Designing an antibody against a FeoA family protein

The surface our antibody covers is built from loops, the strands beside them and the start of a helix. It belongs to a FeoA family protein from the TACK group of archaea.

Target sequence: MLPLSELKQGSRGRVVSIAAGHGATRRLMEMGLIPGETVEVLSNYFGPVVVRVRGVTFALGRGLASKVLVEVIE

Starting antibody Fv: VH: EVQLVQSGAEVKKPGSSVKVSCKASGGTFSKSIISWVRQAPGQGLEWMGVINIRLDITNYAQKFQGRVTITADESTSTAYMELSSLRSEDTAVYYCARQLDYGDDDHSLYWGQGTLVTVSS VL: NFMLTQPHSVSESPGKTVTISCTRSSGSIITRVVQWYQQRPGSAPTTVIYENSERPSGVPDRFSGSIDSSSNSASLTISGLKTEDEADYYCQSFDVTTNVGVFGGGTKLTVL

Co-folded model of the target and the binder:
Amino acid sequence: MLPLSELKQGSRGRVVSIAAGHGATRRLMEMGLIPGETVEVLSNYFGPVVVRVRGVTFALGRGLASKVLVEVIE
Amino acid sequence: EVQLVQSGAEVKKPGSSVKVSCKASGGTFSKSIISWVRQAPGQGLEWMGVINIRLDITNYAQKFQGRVTITADESTSTAYMELSSLRSEDTAVYYCARQLDYGDDDHSLYWGQGTLVTVSS
Amino acid sequence: NFMLTQPHSVSESPGKTVTISCTRSSGSIITRVVQWYQQRPGSAPTTVIYENSERPSGVPDRFSGSIDSSSNSASLTISGLKTEDEADYYCQSFDVTTNVGVFGGGTKLTVL
């Protein structure tokens, strides 16, 4: 189990939990980052973590991404 | 406290190269992402390139591809930017900027003081 | 490949509120990862907003950042304007296709 910010580019993870305050948690869940959901990391080397969730692509700052805990799928 | 201290001003001739250093203190240097940004006199900020130090991976703006090299030395906690084939339009203040990967308090970008590079014939 | 467009200058009186826009030319601002920098004359930039709306330690809460998807723009709002806020302000985001940083052209804020 590791922060989403630590997933390698091209990897997929399953959201386990969000270790954030209620406001940040609500925002992340509105983006579809909810426990059990699959997230694919598209870019993660130089700044924002770019992910795809249910076919929707968006970016997270590394700070916010570090609060999303995932298990690596592949 | 996070600090970035850059090397001193340089005067260069067209066609030469310059290597600017950026010594970091505070935080864990190897977990840093360091960008290089320049500002020509009276102009805005222009992004040049970046290094992810832990992964030793760089990326450069297309304008500078082939002329810029960004490196880091973990043993001295120092990043470098080398710009070759200098032209008068390369006269600018060159900044390094450091983003820490983690922190309990503050994930903001920290800026060096800037290094003036003057290219004159 | 996108551009960030800022107004060239804005002005407002002390005590009032100013908003500086940063509009993305193509693709959605769904990144929601916009940085804002303040640069006083002769000085290096300093960060006033990171990750869209977060304030670094020491930045007063009268500085706020937001994202508006309908206009595809980010905004820096400074309330209770002080003369010391007179500076150039730059937005920045990353082009996730090419992994390069993109700066807005900068906005000169004049406090009357």

Binder residues carry HC for the heavy chain or LC for the light chain, and residues without a prefix are the target's. Numbering runs sequentially along each chain. All structures and effects on binding here are computed by a model, and none is measured.

At the start, HC I33, V50, N52, I57 and N59 gather around the target's F46. HC D101 forms a salt bridge with R62, and LC E51 hydrogen-bonds to the backbone of G63 and L64.

Do LC E51T and LC F94L together damage binding to the target?

Prediction: They do; binding suffers, and we keep the starting design. The variant cannot be placed reliably, so we reason from the old contacts. Threonine is probably too short to reach the backbone that LC E51 holds, while leucine removes the ring that LC F94 lays against P48. Either could be responsible.

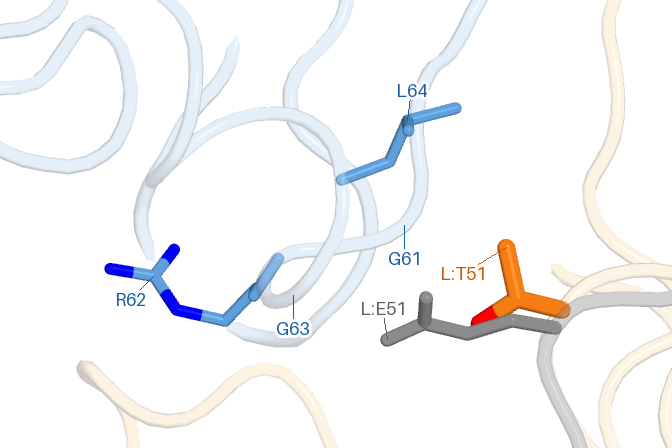
LC E51T is overlaid on the earlier pose near target G61 to L64, with the old side chain gray, the new one orange and target residues blue. The close-ups each come from a single predicted structure, whose polar contacts are dashed; the description keeps to bonds found in a majority of the models.

Is the HC Y102F variant an upgrade or a downgrade?

Prediction: Neither; it is a sideways move, and we leave it behind. The tyrosine in CDR-H3 only grazes E6, and phenylalanine finds no lasting contact. The hydroxyl seems to contribute little in this pose.

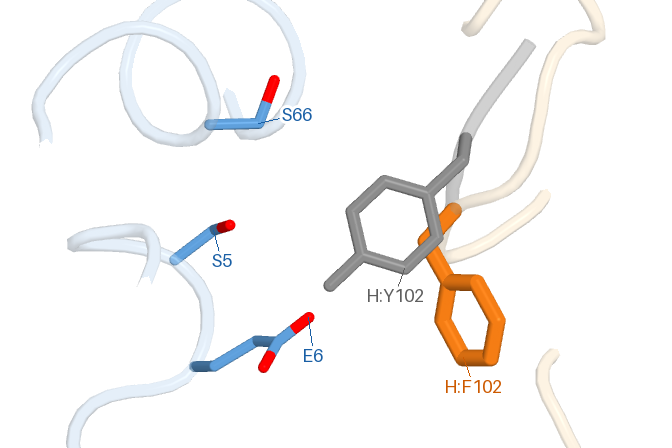
HC Y102F is shown near target S5, E6 and S66.

Is binding lost with LC V33I?

Prediction: No, it is preserved, though without a gain we keep valine. This CDR-L1 residue rests against L60 and G61, whereas isoleucine meets P48, A59 and L60. The extra carbon appears to trade one patch of packing for a comparable one.

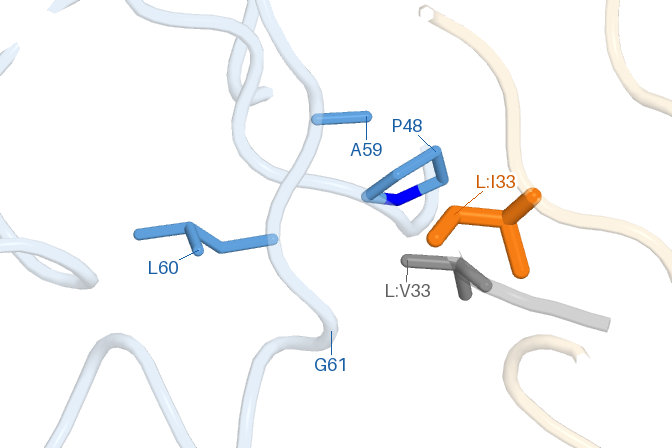
LC V33I is shown with target P48, A59, L60 and G61.

Do HC Q99R, HC D101L and LC N99Q cost us anything?

Prediction: No, they gain binding, and this becomes the best design so far. In CDR-H3, HC R99 brushes G47 and R62, where glutamine had no stable contact. HC L101 gives up the salt bridge but packs against R62 and bonds to it through its own backbone. In CDR-L3, the longer LC Q99 stays on F46 and reaches S43 with a hydrogen bond. LC E51 also gains a bond to the R62 backbone. The salt bridge looks replaceable, but we cannot credit any single mutation.

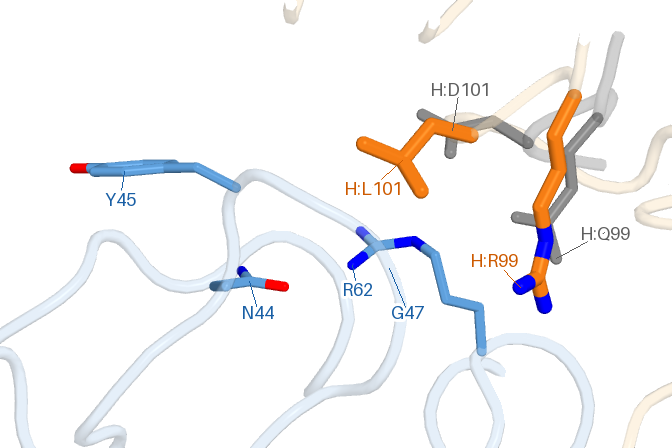
HC D101L and HC Q99R are shown with target N44, Y45, G47 and R62.

Does adding HC N52R and HC L55D harm binding?

Prediction: It doesn't; binding improves, and we carry both CDR-H2 mutations forward. Asparagine bonded to the Y45 backbone and touched F46. Arginine does the same, and also bonds to the N44 backbone and lies against Y45. HC D55 loses leucine's contact with Y45. The pose shifts, bringing HC Y102 onto E6, HC H107 onto G63 and the HC G103 backbone into a bond with S66, while HC I57 leaves Y45 and HC L101 stops packing against R62. The benefit may therefore be spread across the interface.

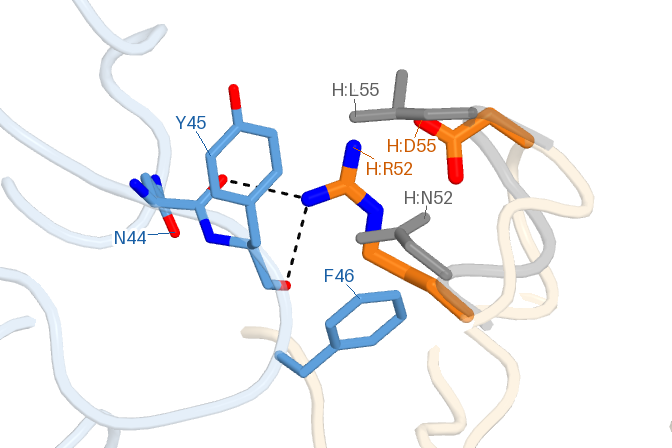
HC N52R and HC L55D are shown with target N44, Y45 and F46.

Is the variant with HC I51F, HC G103M and LC E51L a step up or down?

Prediction: A large step down, so we discard it. No dependable pose emerges. HC I51 only skimmed F46 and HC G103 bonded to S66, while LC E51 held the backbone from R62 to L64. A carboxylate suits the exposed amides at the start of a helix, and leucine cannot bond to them, which makes that mutation a plausible culprit.

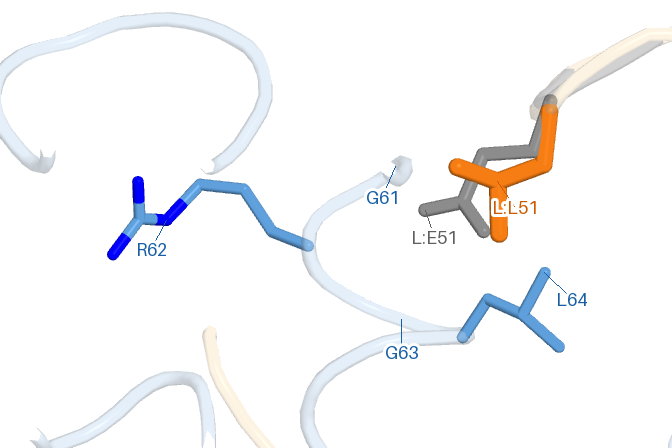
LC E51L is overlaid on the earlier pose near target G61 to L64.

Do we lose binding with HC I51Y, LC E51Y and LC Q99M?

Prediction: Yes, it declines sharply, and we keep none of them. Again the placement is uncertain. Tyrosine is a bulky, uncharged substitute for LC E51, methionine cannot reproduce the bond from LC Q99 to S43, and a ring at HC 51 may disturb CDR-H2. We cannot separate these effects.

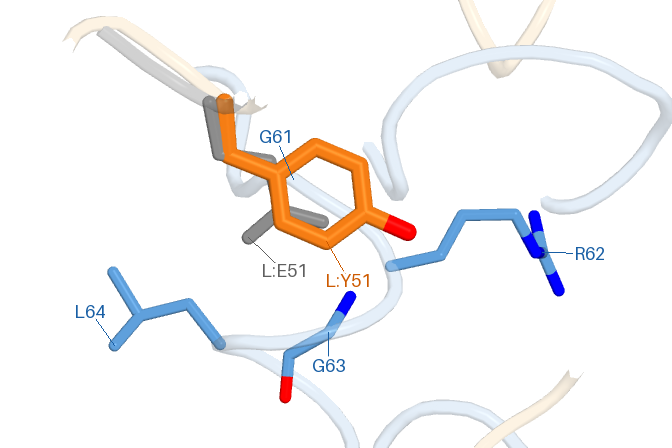
LC E51Y is overlaid on the earlier pose near target G61 to L64.

Does HC I57L cost us any binding?

Prediction: No, it gains binding and joins the best design so far. Both side chains sit against F46 from CDR-H2, and HC R52 actually loses its packing with Y45. Leucine's branching may fit the ring better, but the contacts do not explain the gain.

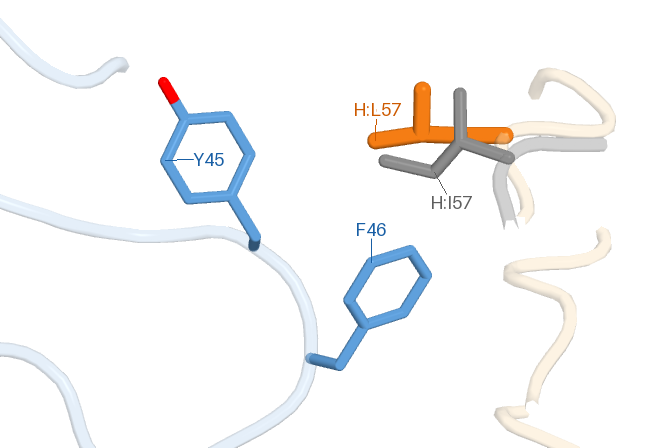
HC I57L is shown with target Y45 and F46.

Do HC L100F, HC G103S and LC T31N damage binding?

Prediction: They do; binding suffers, and we set them aside. HC 100 still grazes R62, and HC 103 keeps its backbone bond to S66. LC 31, previously just touching A59, takes over F58 packing and the A59 backbone bond from LC I30. That rearrangement of CDR-L1 may be unfavorable, though the contacts give no clear cause.

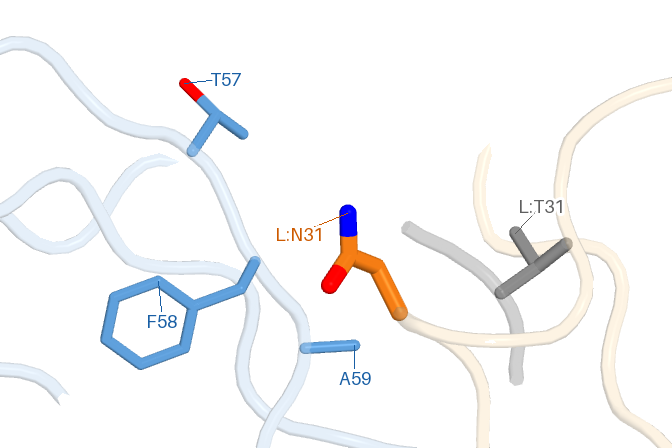
LC T31N is shown near target T57, F58 and A59, with the old binder overlaid on the new pose.

Is LC I30M an upgrade or a downgrade?

Prediction: Neither, so isoleucine stays. Methionine loses the packing against T57 and F58 but retains the backbone bond with A59, and HC R99 settles against R62. Perhaps the backbone matters more here than the side chain, or the new contact compensates.

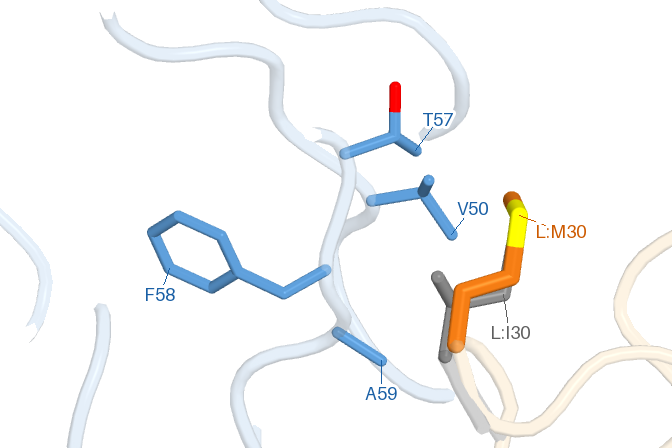
LC I30M is shown with target V50, T57, F58 and A59.

Is binding lost with HC H107S?

Prediction: Yes, it declines, and we keep histidine. Its ring in CDR-H3 covers R62 and G63, whereas serine scarcely reaches G63. LC E51 gains contact with G63, but the backbone bonds from HC G103 to S66 and LC I30 to A59 disappear. This lone mutation suggests that bulk here steadies the wider interface.

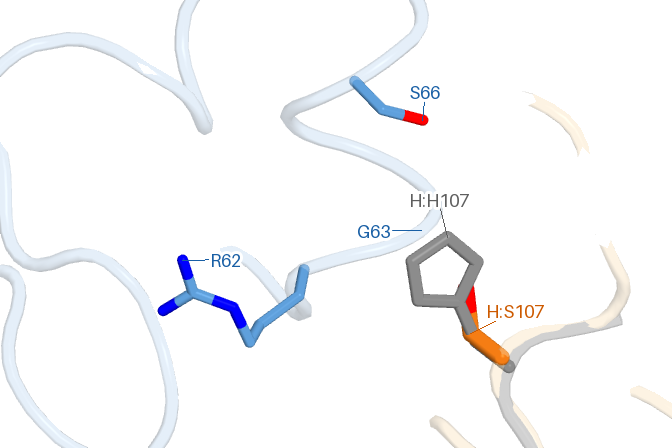
HC H107S is shown with target R62, G63 and S66.

Is there a cost to combining HC V50I, HC D104E and LC V33A?

Prediction: Yes, a large loss of binding, so we drop the variant. HC 50 stays against F46, HC 104 loses its faint contact with S66 and K67, and the smaller LC A33 keeps P48 but loses G61. LC I30 leaves T57 and F58, and HC H107 exchanges R62 packing for a bond to S66. Looser CDR-L1 packing may contribute, as may crowding at F46.

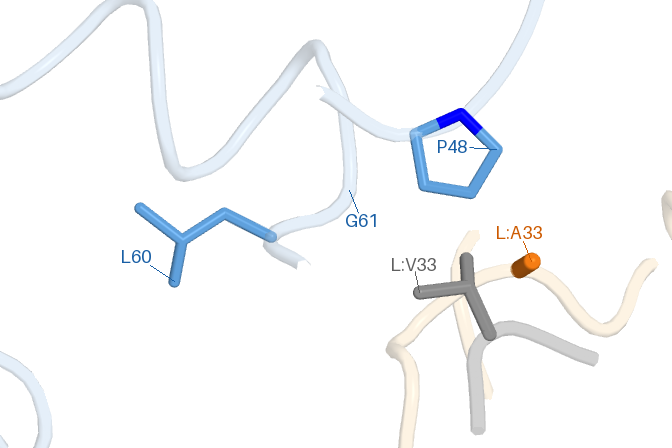
LC V33A is shown with target P48, L60 and G61.

Does LC G101F hurt binding?

Prediction: It doesn't; binding is stable, and we stay with glycine. The added CDR-L3 ring only brushes F46, from a position that had no regular contact. HC R54 gains a salt bridge to E6 and HC L101 meets R62, while LC E51 loses its L64 bond and LC V96 leaves P48. These changes seem to cancel.

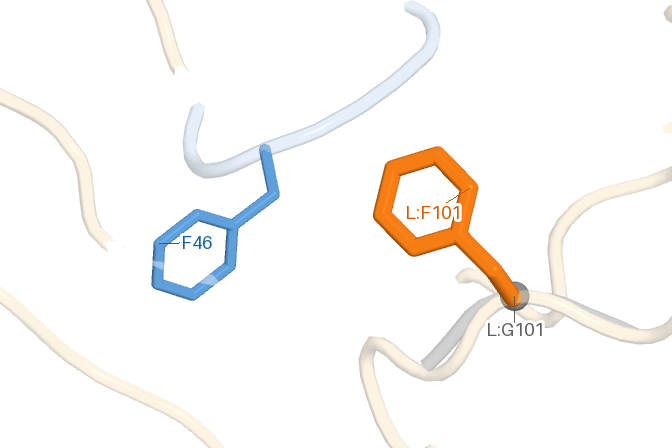
LC G101F is shown with target F46.

Do HC L100N, HC Y102S and LC V96L make an upgrade or a downgrade?

Prediction: A downgrade, which we do not keep. LC 96 touches P48 and V50 either way. HC 100 loses its slight contact with R62, and serine at HC 102 only skims S5, E6 and S66, where tyrosine packed against E6. The backbone bonds to S66 and A59 also go, along with HC H107 packing against R62. Smaller side chains may leave CDR-H3 less well supported.

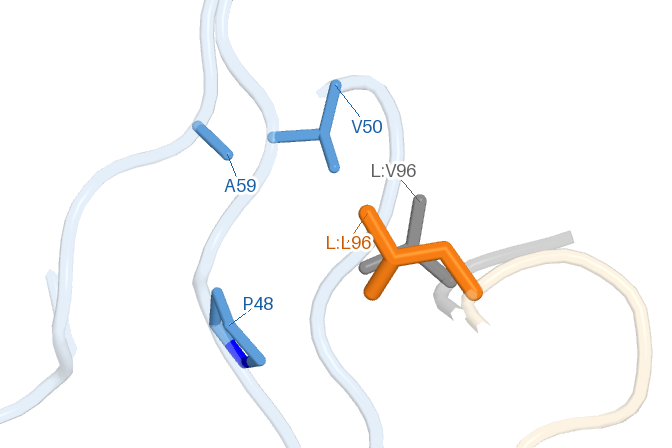
LC V96L is shown with target P48, V50 and A59.

Do we lose binding with HC T58A, HC L101W and LC F94N?

Prediction: Yes, it falls steeply, and the best design so far stands. There is no trustworthy pose to inspect. HC T58 hardly touched F46, but LC F94 covered F46, G47 and P48, a nonpolar patch that asparagine should suit poorly. Tryptophan might also crowd the place where the HC L101 backbone bonds to R62.

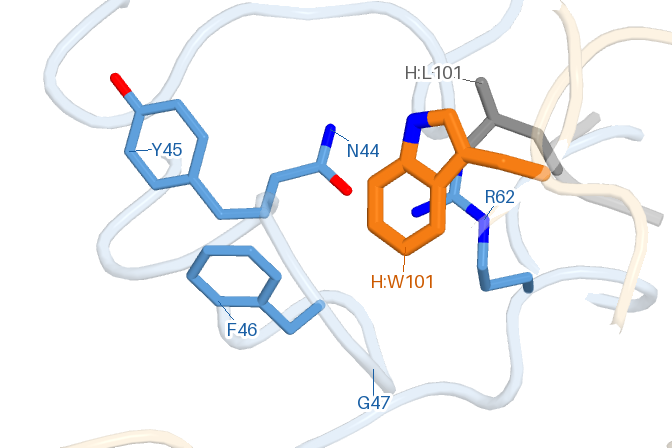
HC L101W is shown with target N44 to G47 and R62.

Does HC H107Y cost us anything in binding?

Prediction: No, it gains binding, and we adopt it. Tyrosine preserves histidine's packing against R62 and G63 and adds a hydrogen bond to S66, while HC G103 loses its own. Taken with the serine variant, this suggests that the site favors a ring with a polar tip long enough to reach S66.

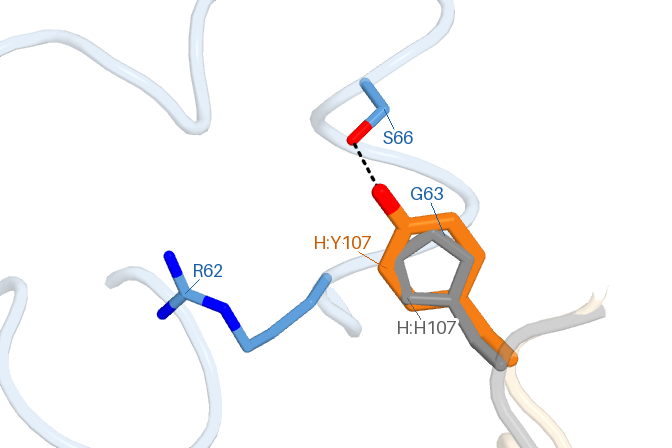
HC H107Y is shown with target R62, G63 and S66.

The best design overall carries HC N52R, L55D, I57L, Q99R, D101L and H107Y, together with LC N99Q. It is predicted to bind far better than the start, with a confidently modelled interface.

Final sequence: VH: EVQLVQSGAEVKKPGSSVKVSCKASGGTFSKSIISWVRQAPGQGLEWMGVIRIRDDLTNYAQKFQGRVTITADESTSTAYMELSSLRSEDTAVYYCARRLLYGDDDYSLYWGQGTLVTVSS VL: NFMLTQPHSVSESPGKTVTISCTRSSGSIITRVVQWYQQRPGSAPTTVIYENSERPSGVPDRFSGSIDSSSNSASLTISGLKTEDEADYYCQSFDVTTQVGVFGGGTKLTVL

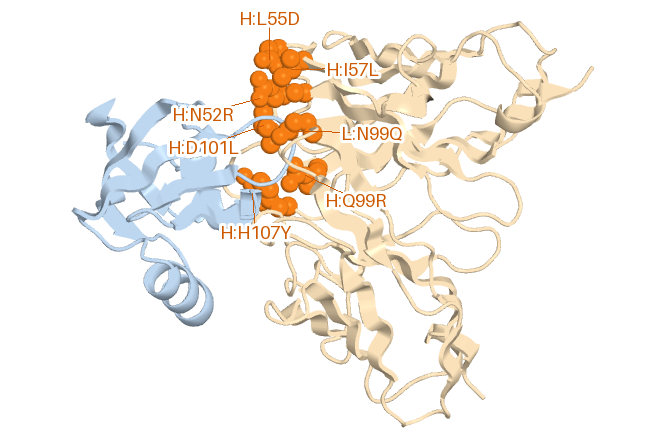
The final complex is shown with the target pale blue, the binder pale orange and the side chains that differ from the start as orange spheres.

So what does this target want from a binder? The predictions favor a largely hydrophobic pocket around F46, lined by HC I33, V50, L57 and N59 and the aromatic LC F94, with LC V33 and V96 covering nearby P48. Around that pocket they favor long polar side chains: HC R52 bonding to the Y45 backbone, HC R99 to the F46 backbone, and LC Q99 to S43 and the F46 backbone.

At the helix, they favor the LC E51 carboxylate against the backbone of R62 to L64, and a tyrosine at HC 107 that covers R62 and G63 and reaches S66. Backbone bonds from HC L101 to R62 and LC I30 to A59, HC Y102 against E6, and a salt bridge from LC E54 to R27 complete the modelled interface.

The predictions argue most directly against shrinking HC 107 to serine. They also disfavor every variant that replaces LC E51 or LC F94, or trims LC V33 or HC Y102 to a small side chain, although those mutations always come with others and their individual costs remain uncertain.